Tuning a minibinder against beta-1,4-galactosyltransferase

The target is beta-1,4-galactosyltransferase, possibly just one domain of it: MIFVTVGTHYQGFERLIKKMDEIAGRISDEVIMQIGFTQYEPKNAKWFRFLEREEDILELYKKSDVIVAHAGAGTLLTALSFGKPIVVVPRLKKFGEHVDDQQLELAEALESMGKAIAVYDIEKLEDALKRAMSMKFRPLKRNRKLVNFLKEYVRGLET

The starting design is a 63-residue minibinder: MLVIKVGKRAYIIEKYEDHYDLYPGVIDGDDIHISAIIRVKTFEDLEIYAQNFIELAKNVKHN

The two are predicted to dock like this:
């Protein structure tokens, strides 16, 4: 199963949703799309805008073989927590998809970490998706200093 | 609450009785502009999300 998400950002993401709908019409994989505020409604895949229960969203991440996502910080951190292959398409200011290019920065960072395939030219999305389906995800090594810091902070709050 | 700053990004952590709320954001002067709210129920998930945030923020190129 392929989970496509543009998150809950108030701007739609037609460039991603339209292209993934075209791809969904050509592949046998199940595609489920969270389209948020995107006006275009997919013809070749199941879709929804928002779900009331966060558990239902998290289950889609868990069931996915690959996640195709915008580069929103909340979306990326959630995808990383499940250790799934990620194809990330950053929203771009030049296309009116975001007020700035902060998503571009996150997409580039995630790709440099070997955690995602970033797609900047939407015509490359299908090839990136195929590569991601065979991708081996590199786990982060646990940071013991961070863990100890968080433990001390949380324990201090319990007094 | 805890505020972790890495470069121009910040991560706010609030502990509640039965969960943690996590707020990734961008620093703008004295303000932090929050981009999402993530709720996790366990300390183990807090660790995973915080570490992923820090590693992601470290890899953001700075001008």
């Amino acid at each position: 199963m392929i989970f496509v998400t543009v998150g809950t950002h108030y701007q739609g993401f037609e460039r991603l949703i339209k292209k993934m709908d075209e791809i969904a019409g050509r592949i046998s994989d199940e595609v489920i799309m969270q389209i948020g505020f995107t006006q275009y409604e997919p013809k070749n895949a199941k879709w929804f805008r928002f779900l009331e229960r966060e558990e239902d969203i998290l289950e889609l991440y868990k069931k996915s073989d690959v996640i195709v996502a915008h580069a929103g910080a909340g979306t990326l951190l959630t995808a990383l927590s499940f250790g799934k292959p990620i194809v990330v398409v950053p929203r771009l200011k030049k296309f009116g998809e975001h007020v700035d290019d902060q998503q571009l920065e996150l997409a580039e960072a995630l790709e440099s970490m070997g955690k995602a395939i970033a797609v900047y030219d939407i015509e490359k999305l299908e090839d990136a998706l195929k590569r991601a389906m065979s991708m081996k995800f590199r786990p982060l090594k646990r940071n013991r200093k961070l863990v100890n810091f968080l433990k001390e902070y949380v324990r201090g709050l319990e007094t | 609450m805890l505020v972790i700053k890495v470069g121009k990004r910040a991560y706010i952590i609030e502990k509640y009785e039965d969960h943690y709320d996590l707020y990734p954001g961008v620093i703008d002067g004295d303000d932090i502009h929050i981009s999402a709210i993530i709720r996790v129920k366990t300390f183990e998930d807090l660790e995973i999300y915080a570490q992923n945030f820090i590693e992601l923020a470290k890899n953001v190129k700075h001008n």

The site is mostly helical. The binder's helix lies across the target's Leu77, Ser81, Leu106 and Leu146 and meets a target loop running from Leu140 to Asn143. The binder's strands reach target residues Ala73 and Gly74 in one direction, and Tyr153 and Val154 in another. Every structure and binding effect here is a model's best guess, not a measurement.

Mutations are always in the binder, and each variant is built on and compared with the best design so far.

1. With I48V, predicted binding holds about steady. The binder's helix residue Ile48 rests against the target's Ser81, and valine keeps that contact with one carbon fewer. The extra carbon seems dispensable, but the starting design stays.

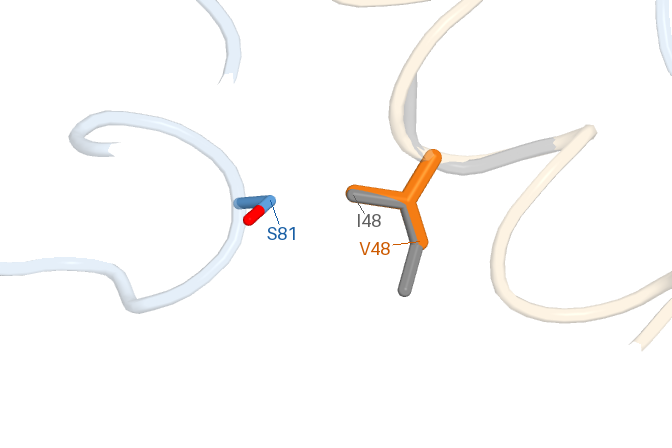
I48V beside the target's Ser81, with the old side chain gray, the new one orange and target residues blue. In every panel, a dashed line is a polar contact in that particular model; some don't hold up in repeat predictions, and the text doesn't count them.

2. After K8N+Q51N, the modeled interface is about as stable as before, and neither mutation is kept. In the binder's helix, Asn51 preserves Gln51's hydrogen bonds to the target backbone at Lys141 and Asn143, but gives up its packing against Leu140, Arg142, Asn143 and Leu146. The binder's Asn52 picks up Leu140, perhaps compensating, while loop residue Asn8 only grazes the target's Glu105.

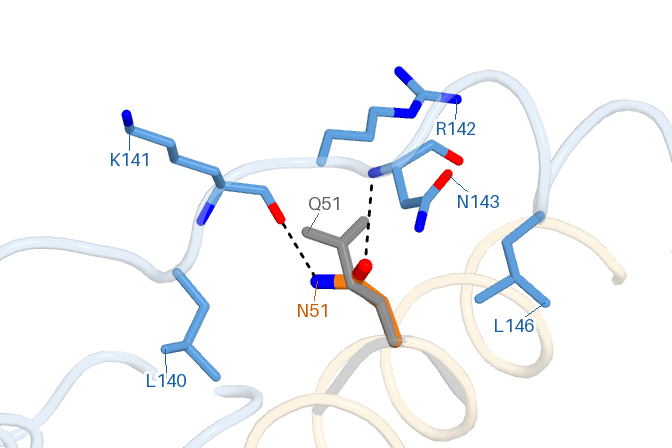
Q51N with target residues Leu140 through Asn143 and Leu146.

3. The model suggests that Q51E+L56N loosens binding drastically, and the pair is dropped. No reliable pose emerges, so the new contacts are unknown. Glutamate lacks the amide that lets Gln51 donate hydrogen bonds to the target backbone, and Asn56 replaces a helix leucine that sat against the target's Leu106, Ala109 and Leu110 with a polar group. Either could be responsible.

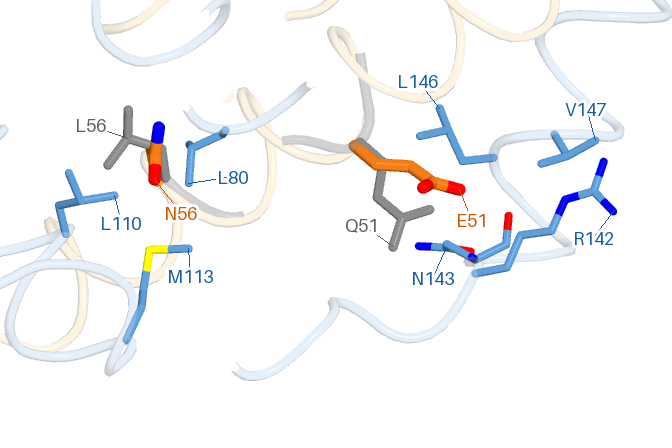
Q51E+L56N overlaid on the earlier design's pose, with target residues including Leu110, Asn143 and Leu146.

4. K15L+V60Y is expected to make the design bind worse, so it is set aside. On the binder's second strand, Leu15 keeps lysine's contacts with the target's Val154 and Leu157 and adds Tyr153. Near the binder's C-terminus, Tyr60 trades the target's Glu105 for Leu106 and Ala109, while the binder's Arg9 loses Leu106. The ring may crowd its neighbor, though the mutations' effects cannot be separated.

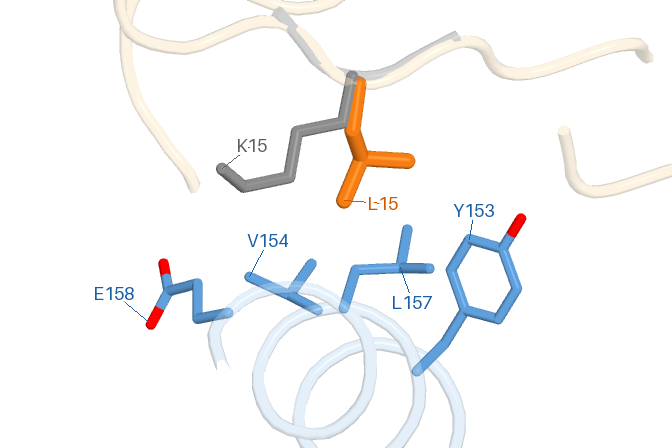
K15L with the target's Tyr153, Val154, Leu157 and Glu158.

5. For I38W, the prediction is a large loss, and isoleucine stays. Ile38, on the binder's fifth strand, fits against the target's Gly74 and Leu77, whereas tryptophan keeps only Gly74. The binder's Pro24 also loses Leu77, and its Tyr49 loses a hydrogen bond to Ser81. The bulky ring probably pushes this region apart.

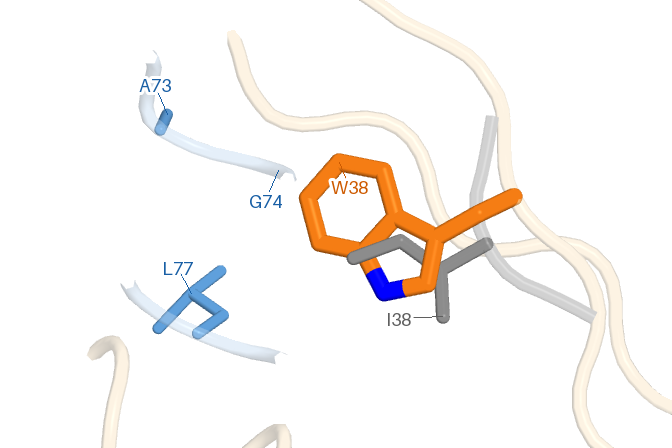
I38W with the target's Ala73, Gly74 and Leu77.

6. With L22A+S35E, predicted binding improves, making this the best design so far. Ser35, in a binder loop, only brushed the target's Ala73, and the longer glutamate settles against it. Strand position 22 makes no lasting target contact with either side chain, and the binder's Tyr11 loses Leu77. Better packing at Ala73 may help, but so might an indirect effect of Ala22.

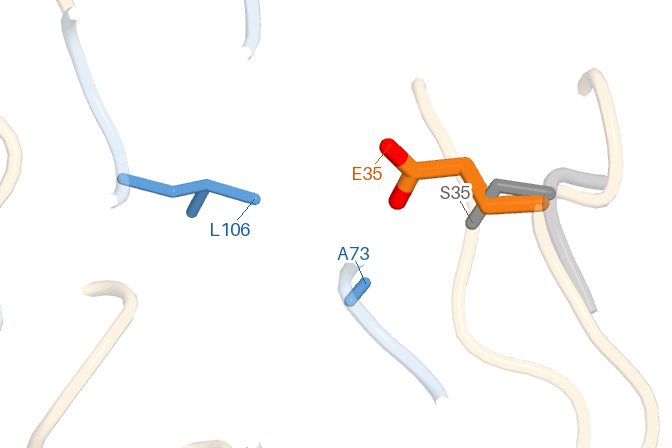
S35E with the target's Ala73 and Leu106.

7. After L2W+E47D, the modeled interface is less stable, and the pair is discarded. On the binder's first strand, Trp2 keeps leucine's packing with the target's Phe149 and Tyr153 and adds Leu150, but the backbone hydrogen bonds from binder positions 1 and 2 to Tyr153 disappear. In the helix, Asp47 retains glutamate's salt bridge to the target's Arg142. That casts suspicion on tryptophan without isolating it.

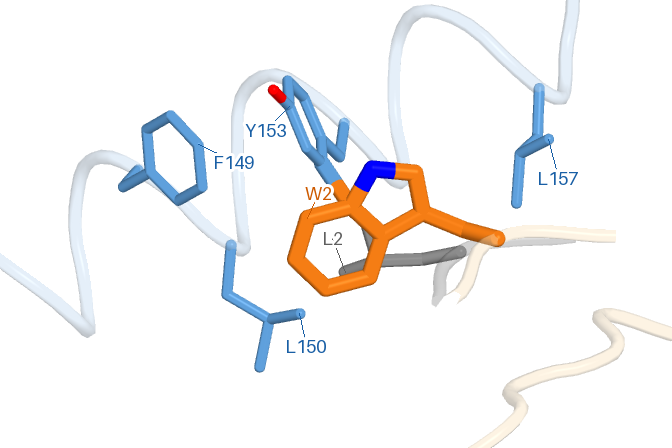
L2W with the target's Phe149, Leu150, Tyr153 and Leu157.

8. The modeled complex suggests that P24F+F43L loosens binding, so neither is kept. Phe24, on the binder's third strand, holds the target's Leu77 but loses proline's contact with Ala73. In the helix, Leu43 holds the target's Lys151 and Val154 but loses phenylalanine's contact with Leu150. The binder's Ile38 also leaves Leu77, so both patches may fit less snugly.

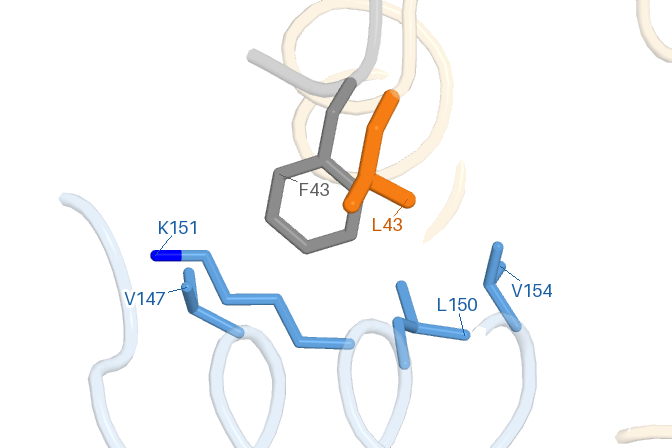
F43L with the target's Val147, Leu150, Lys151 and Val154.

9. A50N+E55F is expected to make the design bind far worse, and it is dropped. In the binder's helix, Ala50 only skimmed the target's Leu146 and Leu150, while Asn50 presses a polar amide against Leu150. Phe55 adds the target's Met113 and Lys115 to glutamate's Leu140 contact. Meanwhile, the binder's N-terminus loses its backbone hydrogen bonds to Tyr153, hinting that the added bulk shifts the binder.

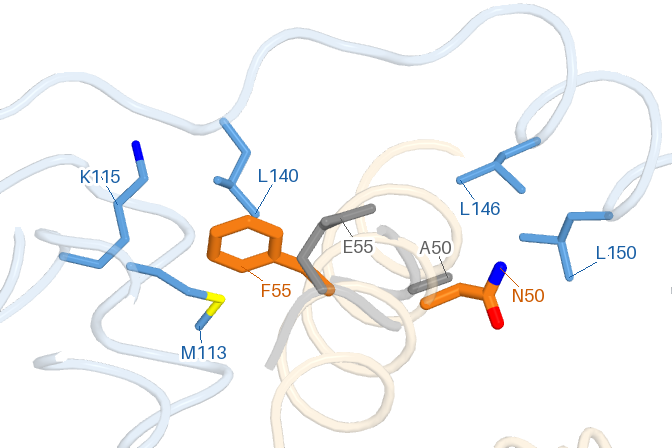
A50N+E55F with the target's Met113, Lys115, Leu140, Leu146 and Leu150.

10. For E55I alone, the prediction is a loss, so the binder keeps Glu55. Isoleucine retains the target's Leu140 and reaches Met113, but the binder's Leu56 loses Met113 in turn. Both hydrophobic replacements here reach that methionine without a predicted benefit, so this edge may prefer a flexible, polar residue.

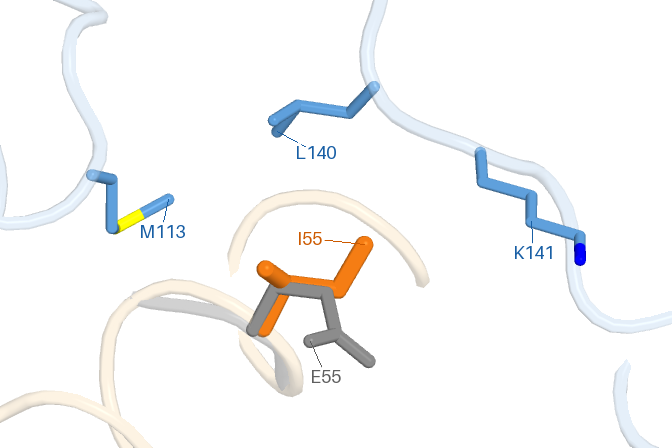
E55I with the target's Met113, Leu140 and Lys141.

11. With L2K+H62R, predicted binding worsens, and the pair is left behind. Lys2 exchanges the target's Phe149 for Leu157, and the backbone hydrogen bond to Tyr153 passes from binder positions 1 and 2 to Val3. The binder's Lys15 and Tyr20 both lose Val154, while Arg62 in the tail loses histidine's faint contact with the target's Glu105. As with tryptophan, replacing Leu2 may unseat the first strand.

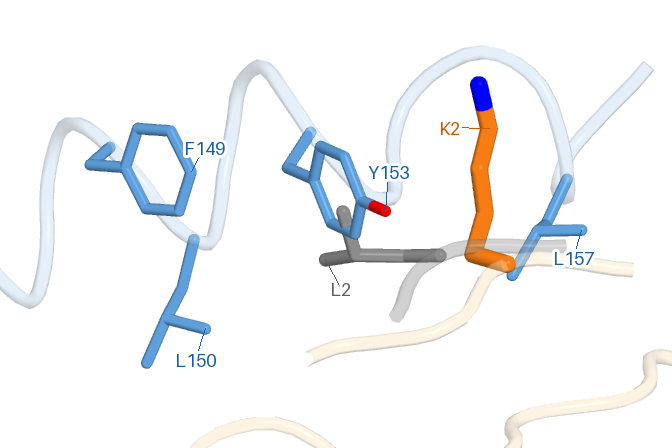
L2K with the target's Phe149, Leu150, Tyr153 and Leu157.

12. After I38L, the modeled interface is about as stable as before, and Ile38 remains. Leucine matches isoleucine in size and keeps both the target's Gly74 and Leu77. Alongside the tryptophan result, this suggests that size matters more here than branching.

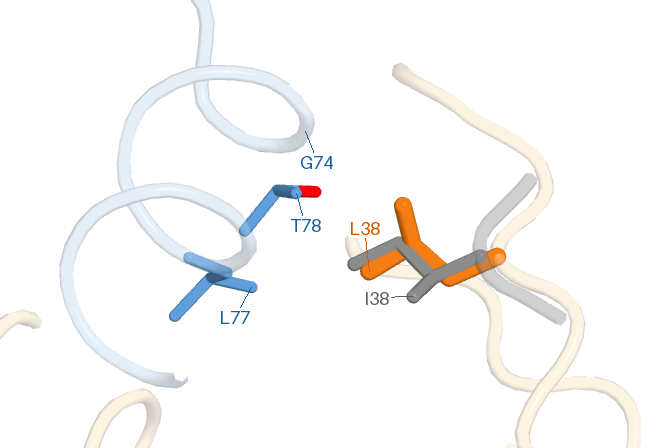
I38L with the target's Gly74, Leu77 and Thr78.

13. The model suggests that V60L loosens binding, so valine stays. Leucine keeps the target's Glu105 and adds Leu106 and Ala109, as tyrosine also did, while the binder's Glu55 loses Leu140. The contacts do not clearly explain the decline, but more contact is no guarantee of a better fit.

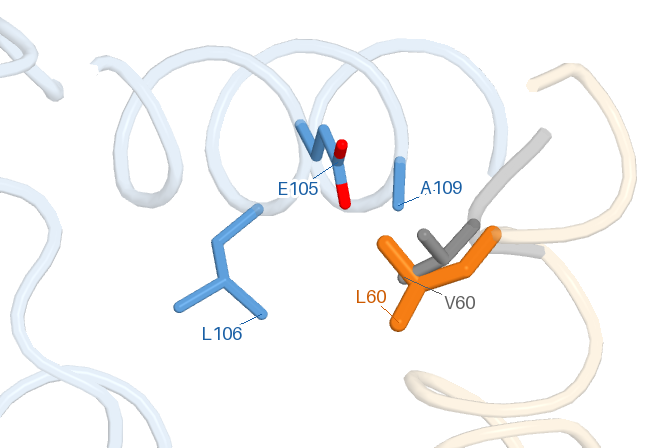
V60L with the target's Glu105, Leu106 and Ala109.

14. M1V+R9N is expected to leave binding about the same, and it is not carried forward. Val1 keeps the hydrogen bond to the target's Tyr153, which needs only backbone atoms from the binder. On the second strand, Asn9 gives up arginine's contact with the target's Leu106 and just grazes Gln102. New contacts from the binder's Tyr11 to Leu77 and Val26 to Gln102 may offset this.

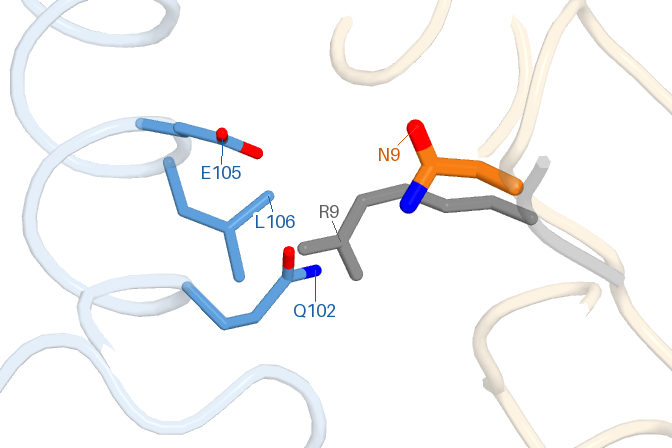
R9N with the target's Gln102, Glu105 and Leu106.

15. For I37R, the prediction is a gain, and it becomes the best design so far. Ile37, in a binder loop, had no lasting contact with the target. Arginine's long, positively charged side chain reaches the target's Glu54 and forms a salt bridge, the likely source of the improvement.

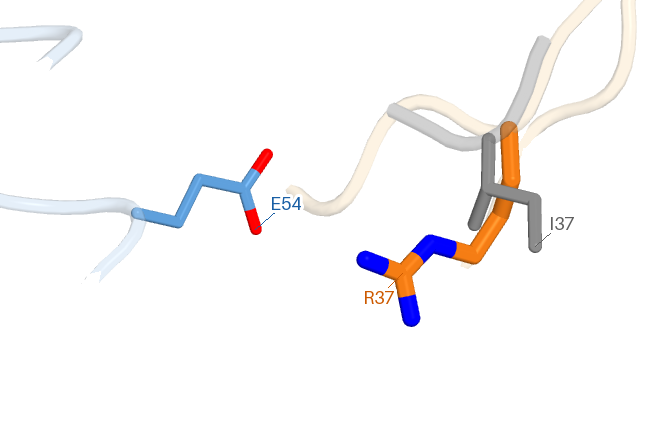
I37R with the target's Glu54.

16. With V60S, predicted binding worsens sharply, and valine stays again. Serine makes only glancing contact with the target's Glu105, where valine sat firmly, and with Ala109. The binder's Leu56 also loses Met113. Since larger residues fared poorly too, this position seems to need valine's compact, nonpolar shape.

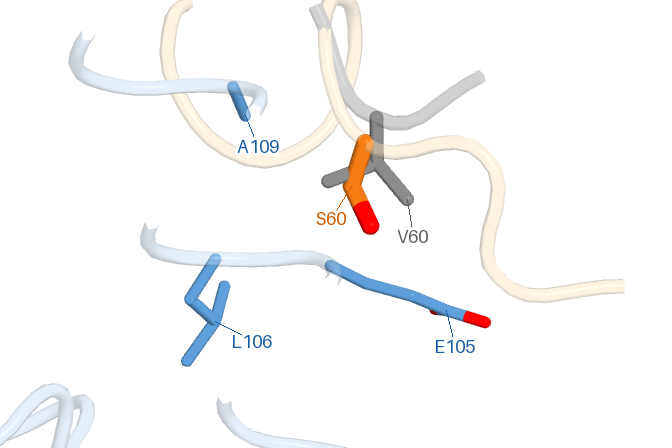
V60S with the target's Glu105, Leu106 and Ala109.

17. After F53Y, the modeled interface is about as stable as before, so Phe53 remains. Either ring at this helix position lies against the target's Leu77, a contact the binder's Tyr11 gains and its Pro24 loses. The added hydroxyl finds no hydrogen-bond partner on the target and appears merely tolerated.

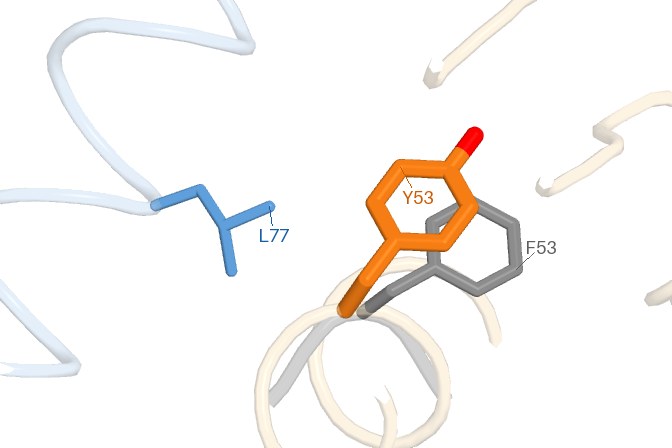
F53Y with the target's Leu77.

The best design overall carries L22A+S35E+I37R and is predicted to bind far better than the start, with a confidently modeled interface: MLVIKVGKRAYIIEKYEDHYDAYPGVIDGDDIHIEARIRVKTFEDLEIYAQNFIELAKNVKHN

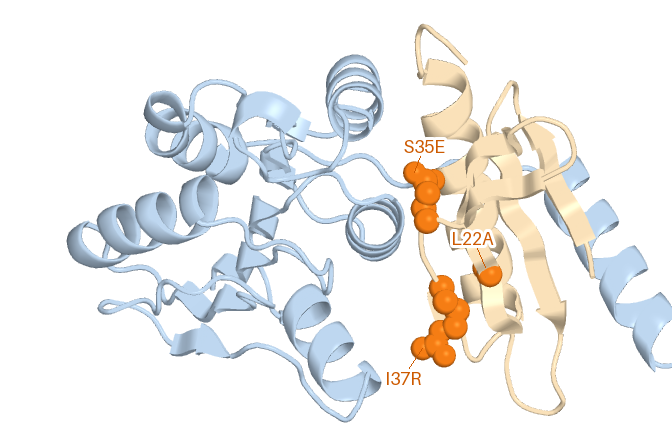
The final complex, with the target pale blue, the binder pale orange and the side chains that differ from the start as orange spheres.

The predictions favor a closely fitted, largely nonpolar interface with polar anchors. Around the target's Leu77, that means a mid-sized aliphatic residue at binder position 38 and aromatic rings at 49 and 53. The binder's Leu2 and Phe43 cover the target helix bearing Leu150 and Tyr153, while Leu56 covers Leu106 through Met113. These three changed only in pairs, so their individual importance is less certain. Valine is preferred at binder position 60.

Among polar contacts, the predictions favor an amide at binder position 51 for the target's loop backbone, an acid at 47 facing Arg142, and arginine at 37 reaching Glu54. Glu35 against the target's Ala73 is worth keeping together with Ala22.

The models disfavor a bulky ring at binder position 38, hydrophobic replacements at 55, larger or polar residues at 60, and changes that disturb the N-terminal backbone hydrogen bonds to the target's Tyr153.